# A nanobody interface on the β-sheet of Imm1

An exposed phenylalanine marked the middle of the site on Imm1, an immunity protein from *Paenibacillus*. Its ring projected from a β-strand and lay beneath both CDR1 and CDR3 of the starting nanobody.

Target sequence: MIKSISIDAWNGATFKEEIVVNPTWTDTLSILRKLDGDKFTLVFFEVSDTDSALVGGGPEYFIVSITIDDSIYTLMNDKQGNSEIPLVAGGQLGNYCDNICIELIPMLEVIRYFYETGKLLELHKWKQE

Starting nanobody: EVQLVESGGRLVRTGGSLRLSCAASGFTSRIHVMGWFRQAPGKEREVVAAINTFIGTITHASFVKGRFTISRDNAKNTVYLQMNSLKPEDTAVYYCAAAKSPFAVDEEDFDYWGQGTQVTVSS

Folding the sequences together gives this model.
């Protein structure tokens, strides 16, 4: 299902891309747990030309985006979206609405389901972009 | 297929400001970085600024400290380059570029290119 996952590895103002081809779930979990919002800030899942996923941020909060059939979906929590949390994703500091800042366990649940099935875990709320 | 169309390049005086726009169309869900490059006469094309487009929210980043700011309008698939305190050495053709890889940094990493818009800064 997943062709590859990759993660940035920052050293000052430059980074190296670390890639795992045909990752196992153990590989995937290991990589996701690296996200610390500093050295490691973005994980990219390549499935096909139309399907992919991104997880950015860390260590406490993450932005989760899944693309299926060229439709982009952002994972939401139950918060009101009335404040912002600073996160570093792709080496860029941004301010993100708190209603899309996802904690570790929900992030892992959603990504595991996507890894296993190629689908959105519908138990969670998604915003189609 | 993704297509990029720049606009906003013109003649301005030293110290002036200019805002460039780049509109993306086509399979834009596959684009994870958009950026601006420039090429001055007799020089190689160089990166000016880039922004990640992948989370569906507006993020602001700037690689050109203090004078240039890149921004994005998610609703319109458009990125902007706000250029302030322009100098004659900013005279160049400015290109919009887009990449499938979220890790795109150098010219070689970008998959799609606009035709360019001329910015001329006079003294």
């Amino acid at each position: 299902m997943i062709k590859s996952i990759s993660i940035d590895a920052w050293n000052g103002a430059t980074f190296k891309e670390e890639i795992v081809v045909n990752p196992t779930w153990t590989d995937t979990l290991s990589i996701l747990r690296k996200l610390d919002g500093d050295k490691f800030t973005l994980v990219f899942f390549e499935v096909s030309d139309t399907d992919s996923a991104l997880v950015g941020g860390g260590p406490e909060y993450f932005i989760v985006s899944i693309t299926i059939d060229d439709s982009i979906y952002t994972l939401m929590n139950d918060k009101q979206g009335n404040s912002e949390i600073p996160l570093v994703a792709g080496g860029q500091l941004g301010n993100y609405c708190d209603n899309i800042c996802i904690e570790l366990i929900p992030m892992l649940e959603v990504i595991r389901y996507f890894y296993e099935t190629g689908k959105l875990l519908e138990l969670h709320k998604w915003k189609q972009e | 297929e993704v297509q990029l169309v720049e606009s906003g390049g013109r003649l301005v005086r030293t110290g002036g400001s200019l805002r460039l726009s780049c509109a993306a169309s086509g399979f834009t869900s596959r684009i994870h970085v958009m950026g601006w490059f420039r090429q001055a006469p007799g020089k190689e094309r160089e990166v000016v600024a880039a922004i990640n487009t992948f989370i569906g929210t507006i993020t602001h980043a700037s690689f050109v400290k203090g004078r240039f700011t890149i921004s994005r309008d998610n609703a319109k698939n458009t990125v902007y380059l706000q250029m302030n305190s322009l100098k004659p050495e900013d005279t160049a053709v400015y290109y919009c570029a887009a990449a499938k890889s979220p890790f795109a940094v150098d010219e070689e990493d970008f998959d799609y290119w606009g035709q360019g818009t001329q910015v001329t800064v006079s003294s």

Every structure and every effect on binding described here was computed, and none was measured. Residues are numbered sequentially along each chain, without an antibody numbering scheme.

In the starting model, that phenylalanine, target Phe44, met binder His32, Pro102 and Phe103. CDR1 also reached the acidic target residues Asp49 and Asp70, while CDR2 covered a largely hydrophobic surface including target Leu42, Leu54, Ile63 and Tyr96. Each mutant was built on the best nanobody so far, called the reference, and compared with it.

## The CDR2 edge and the central sheet

Thr57Gln, in CDR2, was predicted to bind more tightly than the starting design and became the reference. The threonine had only grazed target Tyr96, and the longer glutamine found no consistent partner. Binder Ile55 also lost its contact with target Ile63, so the contacts did not explain the gain.

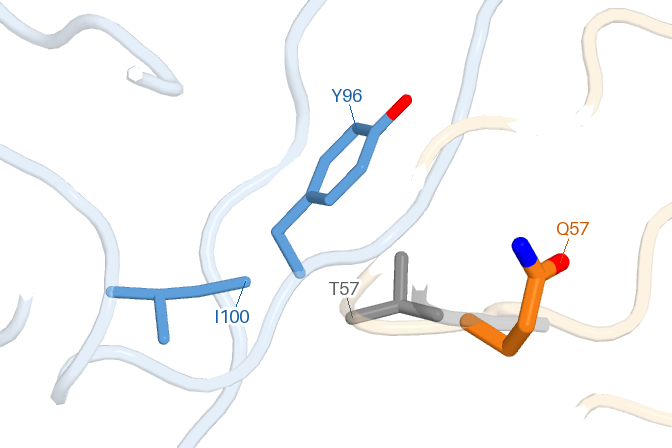
Thr57Gln beside target Tyr96 and Ile100, with the old side chain in gray, the new one in orange and target residues in blue. Each close-up shows one of several predicted models, with close polar atoms joined by dashes; the text goes by what most predictions agree on, which may be fewer bonds.

His32Gln + Phe54Ala + Phe110Tyr outperformed the reference in silico, and all three substitutions were carried forward. Gln32 kept the histidine's contact with target Phe44 but not that with target Leu54. Binder Phe54 had rested on target Leu42 and Leu54, whereas alanine only brushed the sheet. Position 110 had no steady partner in either form. The nanobody shifted: its Arg30 salt bridge moved from target Asp70 to Asp49, and its Ile55 regained target Ile63. Removing the bulky ring may have allowed this reseating, but no substitution was tested separately.

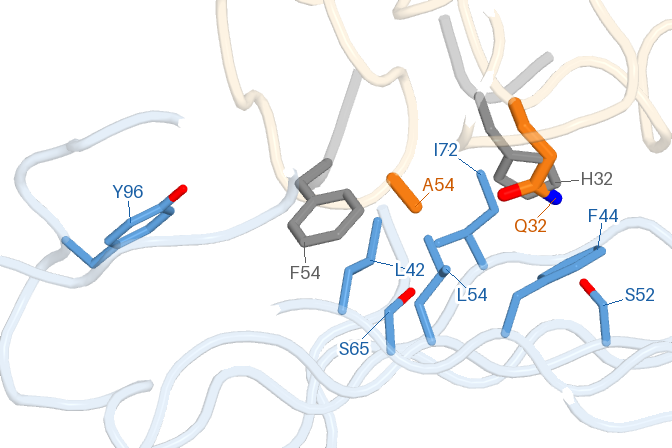
Phe54Ala and His32Gln with target Leu42, Phe44, Leu54, Ser65 and Ile72.

## The CDR3 and CDR1 flanks

With Val105Lys, in CDR3, predicted binding was unchanged, and the reference stood. Valine had lain against target Phe15, while lysine instead hydrogen-bonded to the backbone of target Ala13. A small hydrophobic contact appeared to have been traded for a polar one of similar value.

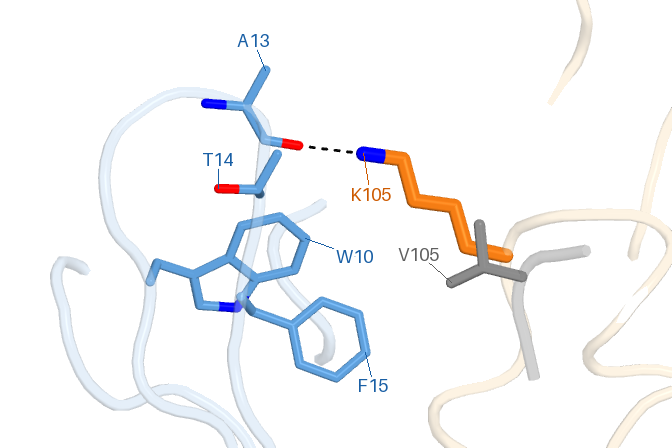
Val105Lys near target Trp10, Ala13, Thr14 and Phe15.

Ser29Ala, in CDR1, left predicted affinity about the same and was not kept. Serine had formed hydrogen bonds to target Asp70 and the backbone of target Asp49. Alanine, lacking the hydroxyl, simply rested against Asp70. These bonds probably contributed little, as is common where water can compete for the same groups.

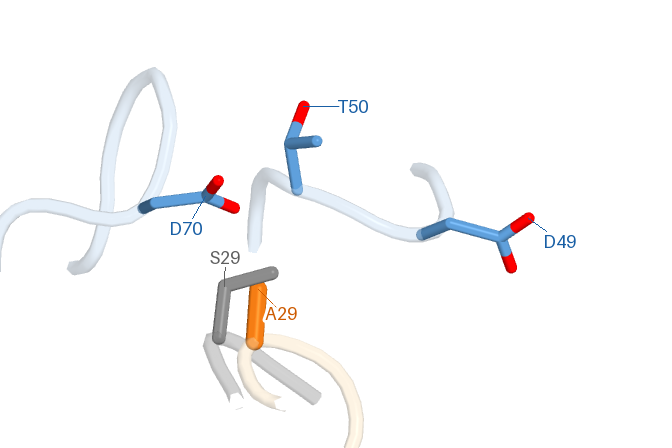
Ser29Ala beside target Asp49, Thr50 and Asp70.

## CDR2 and the loop around target Gly90

Ala54Val + Gly56Asn + Gln57Asn was expected to be a weaker binder and was set aside. Val54 made fuller contact with target Leu54 than alanine had, and Asn56, like glycine, had no steady partner. Gln57 had by now settled against target Gln92, whereas the shorter Asn57 hydrogen-bonded to the backbone of target Ala89. Binder Ile55 lost target Ile63. A β-branched valine or the loss of a flexible glycine could have disturbed the loop, although the effects were not separable.

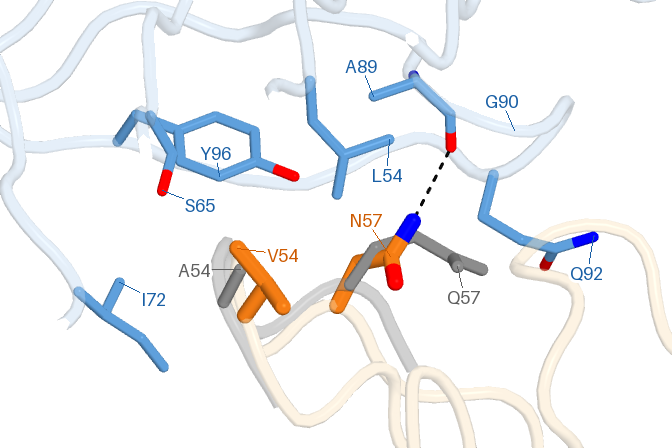
Gln57Asn and Ala54Val with target Leu54, Ser65, Ala89, Gln92 and Tyr96.

Arg30Lys + Gln57Asn + Val105Arg performed on a par with the reference in silico and was not adopted. Lys30 preserved the salt bridge to target Asp49, and Asn57 again exchanged target Gln92 for the Ala89 backbone. Arg105 kept the valine's contact with target Phe15 and extended to Trp10. Since asparagine was tolerated here, position 54 or 56 seemed the likelier source of the preceding loss.

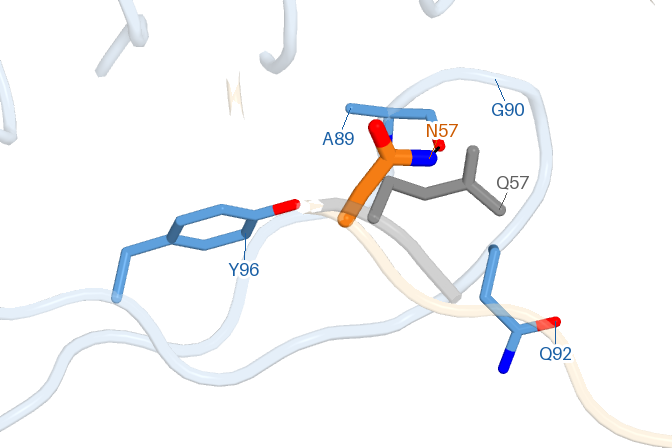
Gln57Asn near target Ala89, Gly90, Gln92 and Tyr96.

## The CDR3 tip and its surroundings

For Ile55Asn + Gln57Arg + Phe103Ile, predicted affinity was far lower, and the mutant was discarded. In the reference, Ile55 touched target Ile63 and Gln57 touched target Gln92. Phe103 sat in a pocket spanning several strands, lined by target Ser6, Ile7, Asp8, Phe15, Glu17, Leu42 and Phe44. The mutant could not be placed reliably, so its contacts were unknown. Replacing the flat ring with a branched chain was a plausible cause, but the CDR2 substitutions may have contributed.

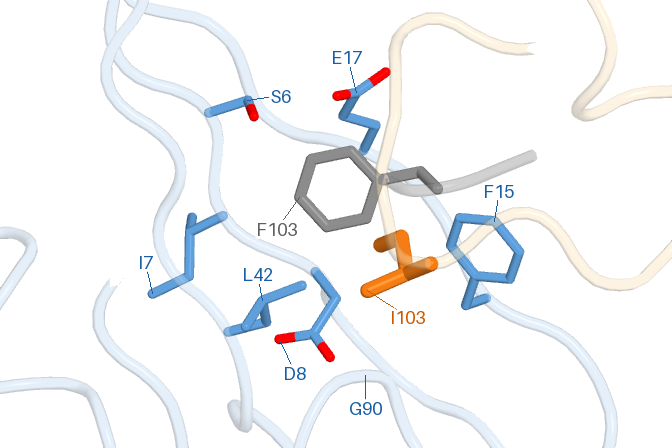
Phe103Ile among target Ser6, Ile7, Asp8, Phe15, Glu17 and Leu42.

Ser29Asp + Ala54Val + Lys100Val was predicted to bind more weakly and was not retained. The nanobody took up a different orientation, in which Asp29 had none of the serine's contacts with target Asp49 and Asp70. Position 54 moved from near target Leu54 to Phe15, and position 100, in CDR3, went from skimming target Phe44 to skimming Gln92. Repulsion between the new carboxylate and the target aspartates may have driven the move, although Ala54Val had also appeared in an earlier mutant that underperformed in silico.

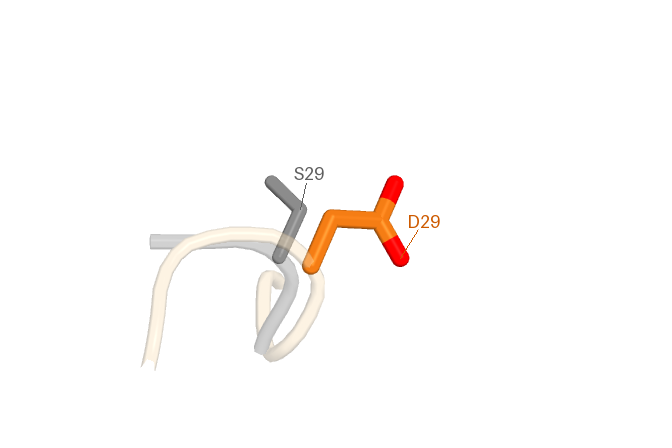
Ser29Asp, with the old binder laid onto the new pose and no target residue close enough to draw.

Predicted binding was essentially unchanged by Arg30Lys + Ala54Lys + Pro102Ser, so the reference remained. Lys30 maintained the ion pair with target Asp49. Lys54 lay along target Leu54 and Ile72, which alanine had scarcely reached, and its backbone hydrogen-bonded to target Ser65. Ser102 retained target Phe44 but lost the proline's contact with target Leu54. Gains and losses may have cancelled, and position 54 evidently had room for a long, flexible side chain.

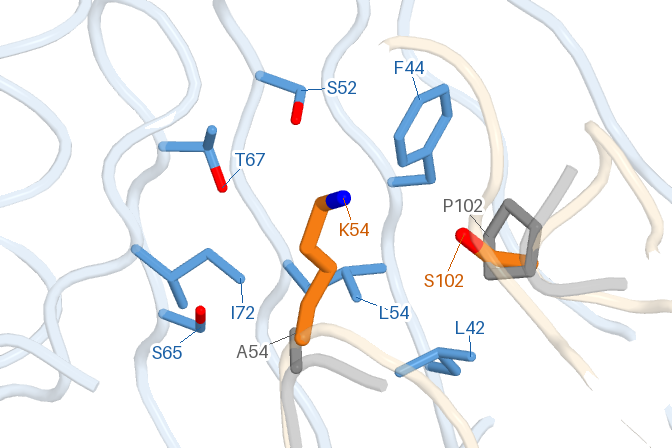
Ala54Lys and Pro102Ser with target Phe44, Leu54, Ser65 and Ile72.

Phe103Ala underperformed the reference in silico by a wide margin and was rejected. The ring had reached from target Ser6 and Phe15 across to Leu42 and Phe44, and with only a methyl group left, no dependable binding mode emerged. This single substitution pointed to position 103 as an anchor of the modelled interface.

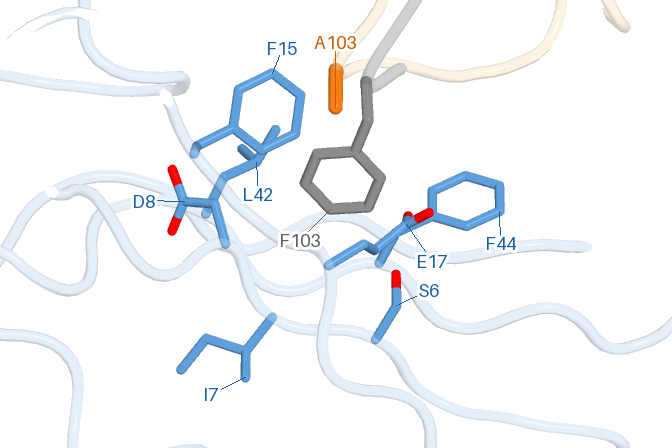
Phe103Ala among target Ser6, Asp8, Phe15, Glu17, Leu42 and Phe44.

Asn52Leu + Phe103Tyr + Val105Lys was expected to be a stronger binder and became the new reference. In CDR2, Asn52 had hardly reached target Leu54, whereas leucine nestled against target Leu42 and Leu54, matching their nonpolar surface. Tyr103 kept the ring's contacts and added hydrogen bonds to target Ser6 and to the backbone of target Ser6, Ile7, Leu42 and Phe44. Lys105 lay against target Trp10 as well as Phe15. Binder Gln57 also gained hydrogen bonds to target Tyr96 and the Gln92 backbone. This mutant alone could not show which change mattered.

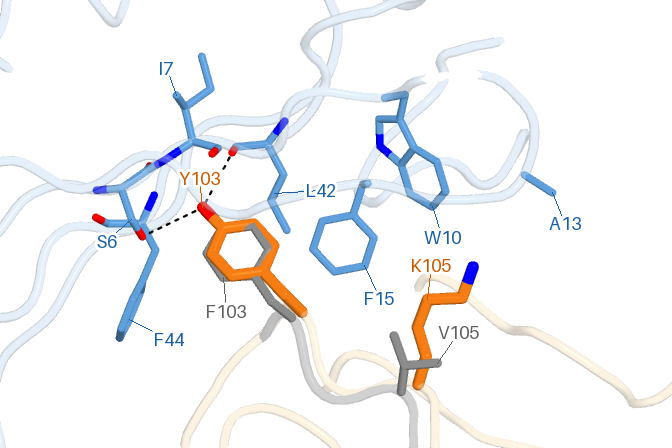
Phe103Tyr and Val105Lys with target Ser6, Ile7, Trp10, Phe15, Leu42 and Phe44.

## Peripheral positions in CDR2 and CDR3

Thr53Ile improved predicted binding and was carried forward. The threonine, in CDR2, had made no lasting contact, and isoleucine only just reached target Ile72. Its neighbours engaged more closely, however: the backbone of Ala54 hydrogen-bonded to target Ser65, and Ile55 gained target Leu54. Meanwhile, binder Ser29 lost its bond to the target Asp49 backbone and its packing against Asp70. The benefit was probably indirect, arising from how CDR2 sat on the sheet.

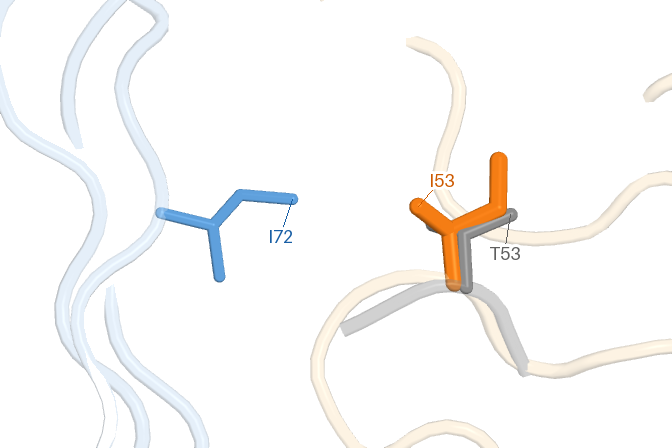
Thr53Ile beside target Ile72.

Glu107Pro, in CDR3, made no appreciable difference to predicted affinity and was left out. Neither residue engaged the target consistently, which may explain why removing a charge and constraining the backbone mattered so little.

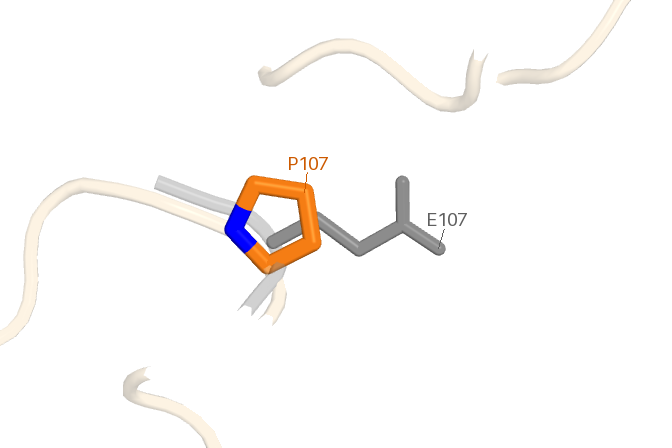
Glu107Pro, with no target residue near enough to be shown.

## The pocket and the rim at target Trp10

Predicted binding was sharply reduced for Ile55Leu + Tyr103Gln + Lys105Arg, which was dropped. Leu55 reproduced the isoleucine's contacts with target Leu54 and Ile63. Arg105, like the lysine in this reference, touched target Trp10 and hydrogen-bonded to the Gly90 backbone. Gln103, by contrast, retained only target Phe15 from the whole pocket, and binder Leu52 lost target Leu54. The missing ring was the likeliest cause, in keeping with the alanine and isoleucine mutants at position 103.

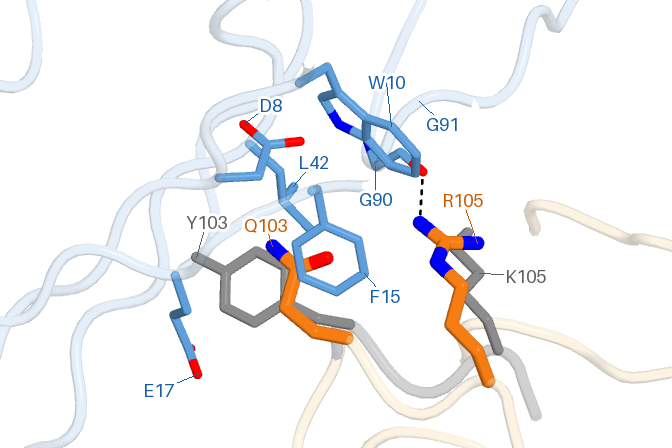
Tyr103Gln and Lys105Arg with target Asp8, Trp10, Phe15, Leu42 and Gly90.

The reversion Tyr103Phe was predicted to bind about as tightly as the reference, which kept its tyrosine. Phenylalanine gave up the hydrogen bonds but touched the same pocket residues, suggesting that the ring mattered far more than the hydroxyl. Because Val105Lys had also been neutral alone, Asn52Leu became the most plausible source of the earlier gain, although it was never isolated.

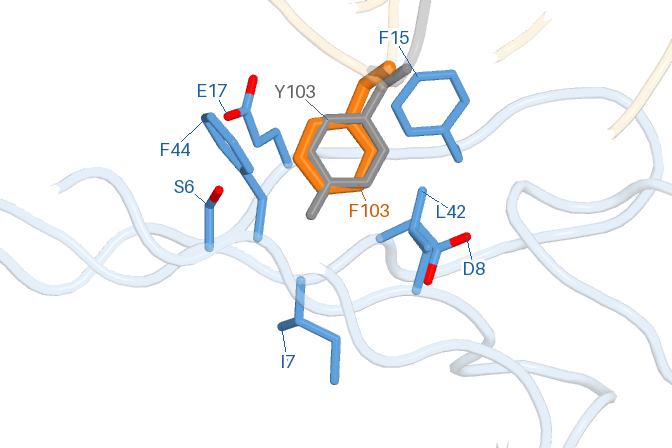
Tyr103Phe among target Ser6, Ile7, Asp8, Phe15, Leu42 and Phe44.

Ser29Ala + Tyr103Phe + Lys105Arg roughly matched the reference in silico and did not replace it. Ala29 traded a hydrogen bond to target Asp70 for packing against target Thr50 and Asp70, and Phe103 again filled the pocket without the tyrosine's bonds. Arg105 lost the bond to target Gly90 but lay across target Trp10 and Phe15. These hydrogen bonds thus appeared dispensable when packing was preserved.

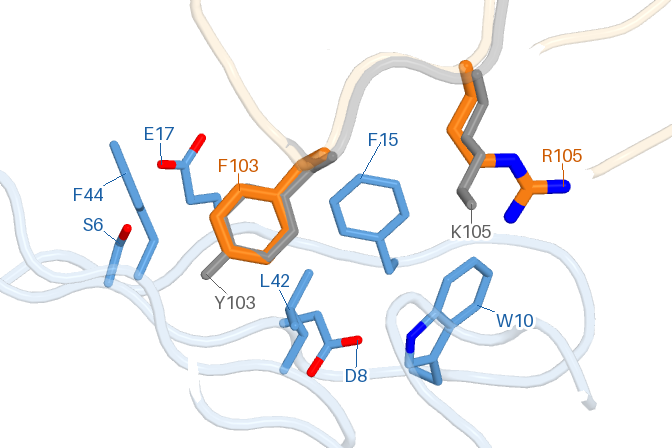
Tyr103Phe and Lys105Arg with target Ser6, Trp10, Phe15, Leu42 and Phe44.

## The interface as a whole

The best design was the reference established by Thr53Ile, carrying His32Gln + Asn52Leu + Thr53Ile + Phe54Ala + Thr57Gln + Phe103Tyr + Val105Lys + Phe110Tyr. It was predicted to bind far more tightly than the starting nanobody, and its interface was modelled with confidence.

Final nanobody: EVQLVESGGRLVRTGGSLRLSCAASGFTSRIQVMGWFRQAPGKEREVVAAILIAIGQITHASFVKGRFTISRDNAKNTVYLQMNSLKPEDTAVYYCAAAKSPYAKDEEDYDYWGQGTQVTVSS

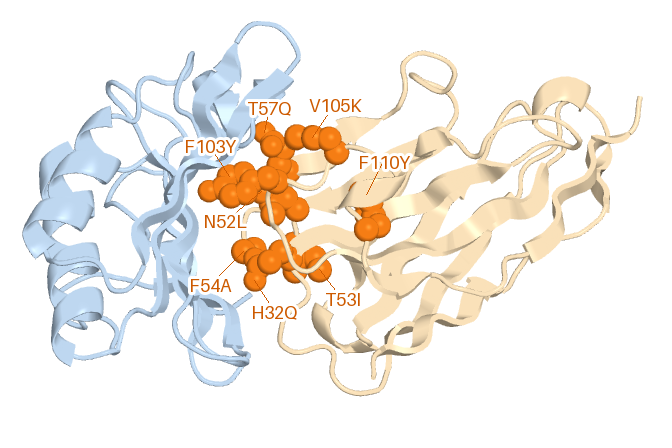
The final complex, with the target in pale blue, the binder in pale orange and side chains that differ from the start as orange spheres.

Above all, the predictions favored an aromatic ring, phenylalanine or tyrosine, at binder position 103, filling the pocket between target Phe15, Leu42 and Phe44. Beside it, binder Gln32 and Pro102 covered target Phe44. They also favored an aliphatic CDR2, with Leu52, Ile53 and Ile55 over target Leu54, Ile63 and Ile72, alanine at position 54 (lysine was tolerated), and Gln57 reaching target Gln92 and Tyr96. The flanks were more permissive: arginine or lysine at position 30 paired with target Asp49, serine or alanine served at 29, and valine, lysine or arginine suited 105.

The predictions disfavored any tested loss of the ring at position 103. With less certainty, because these substitutions were seen only in combinations, they also argued against aspartate at 29 facing the acidic target loops, phenylalanine or valine at 54, and replacing binder Gly56.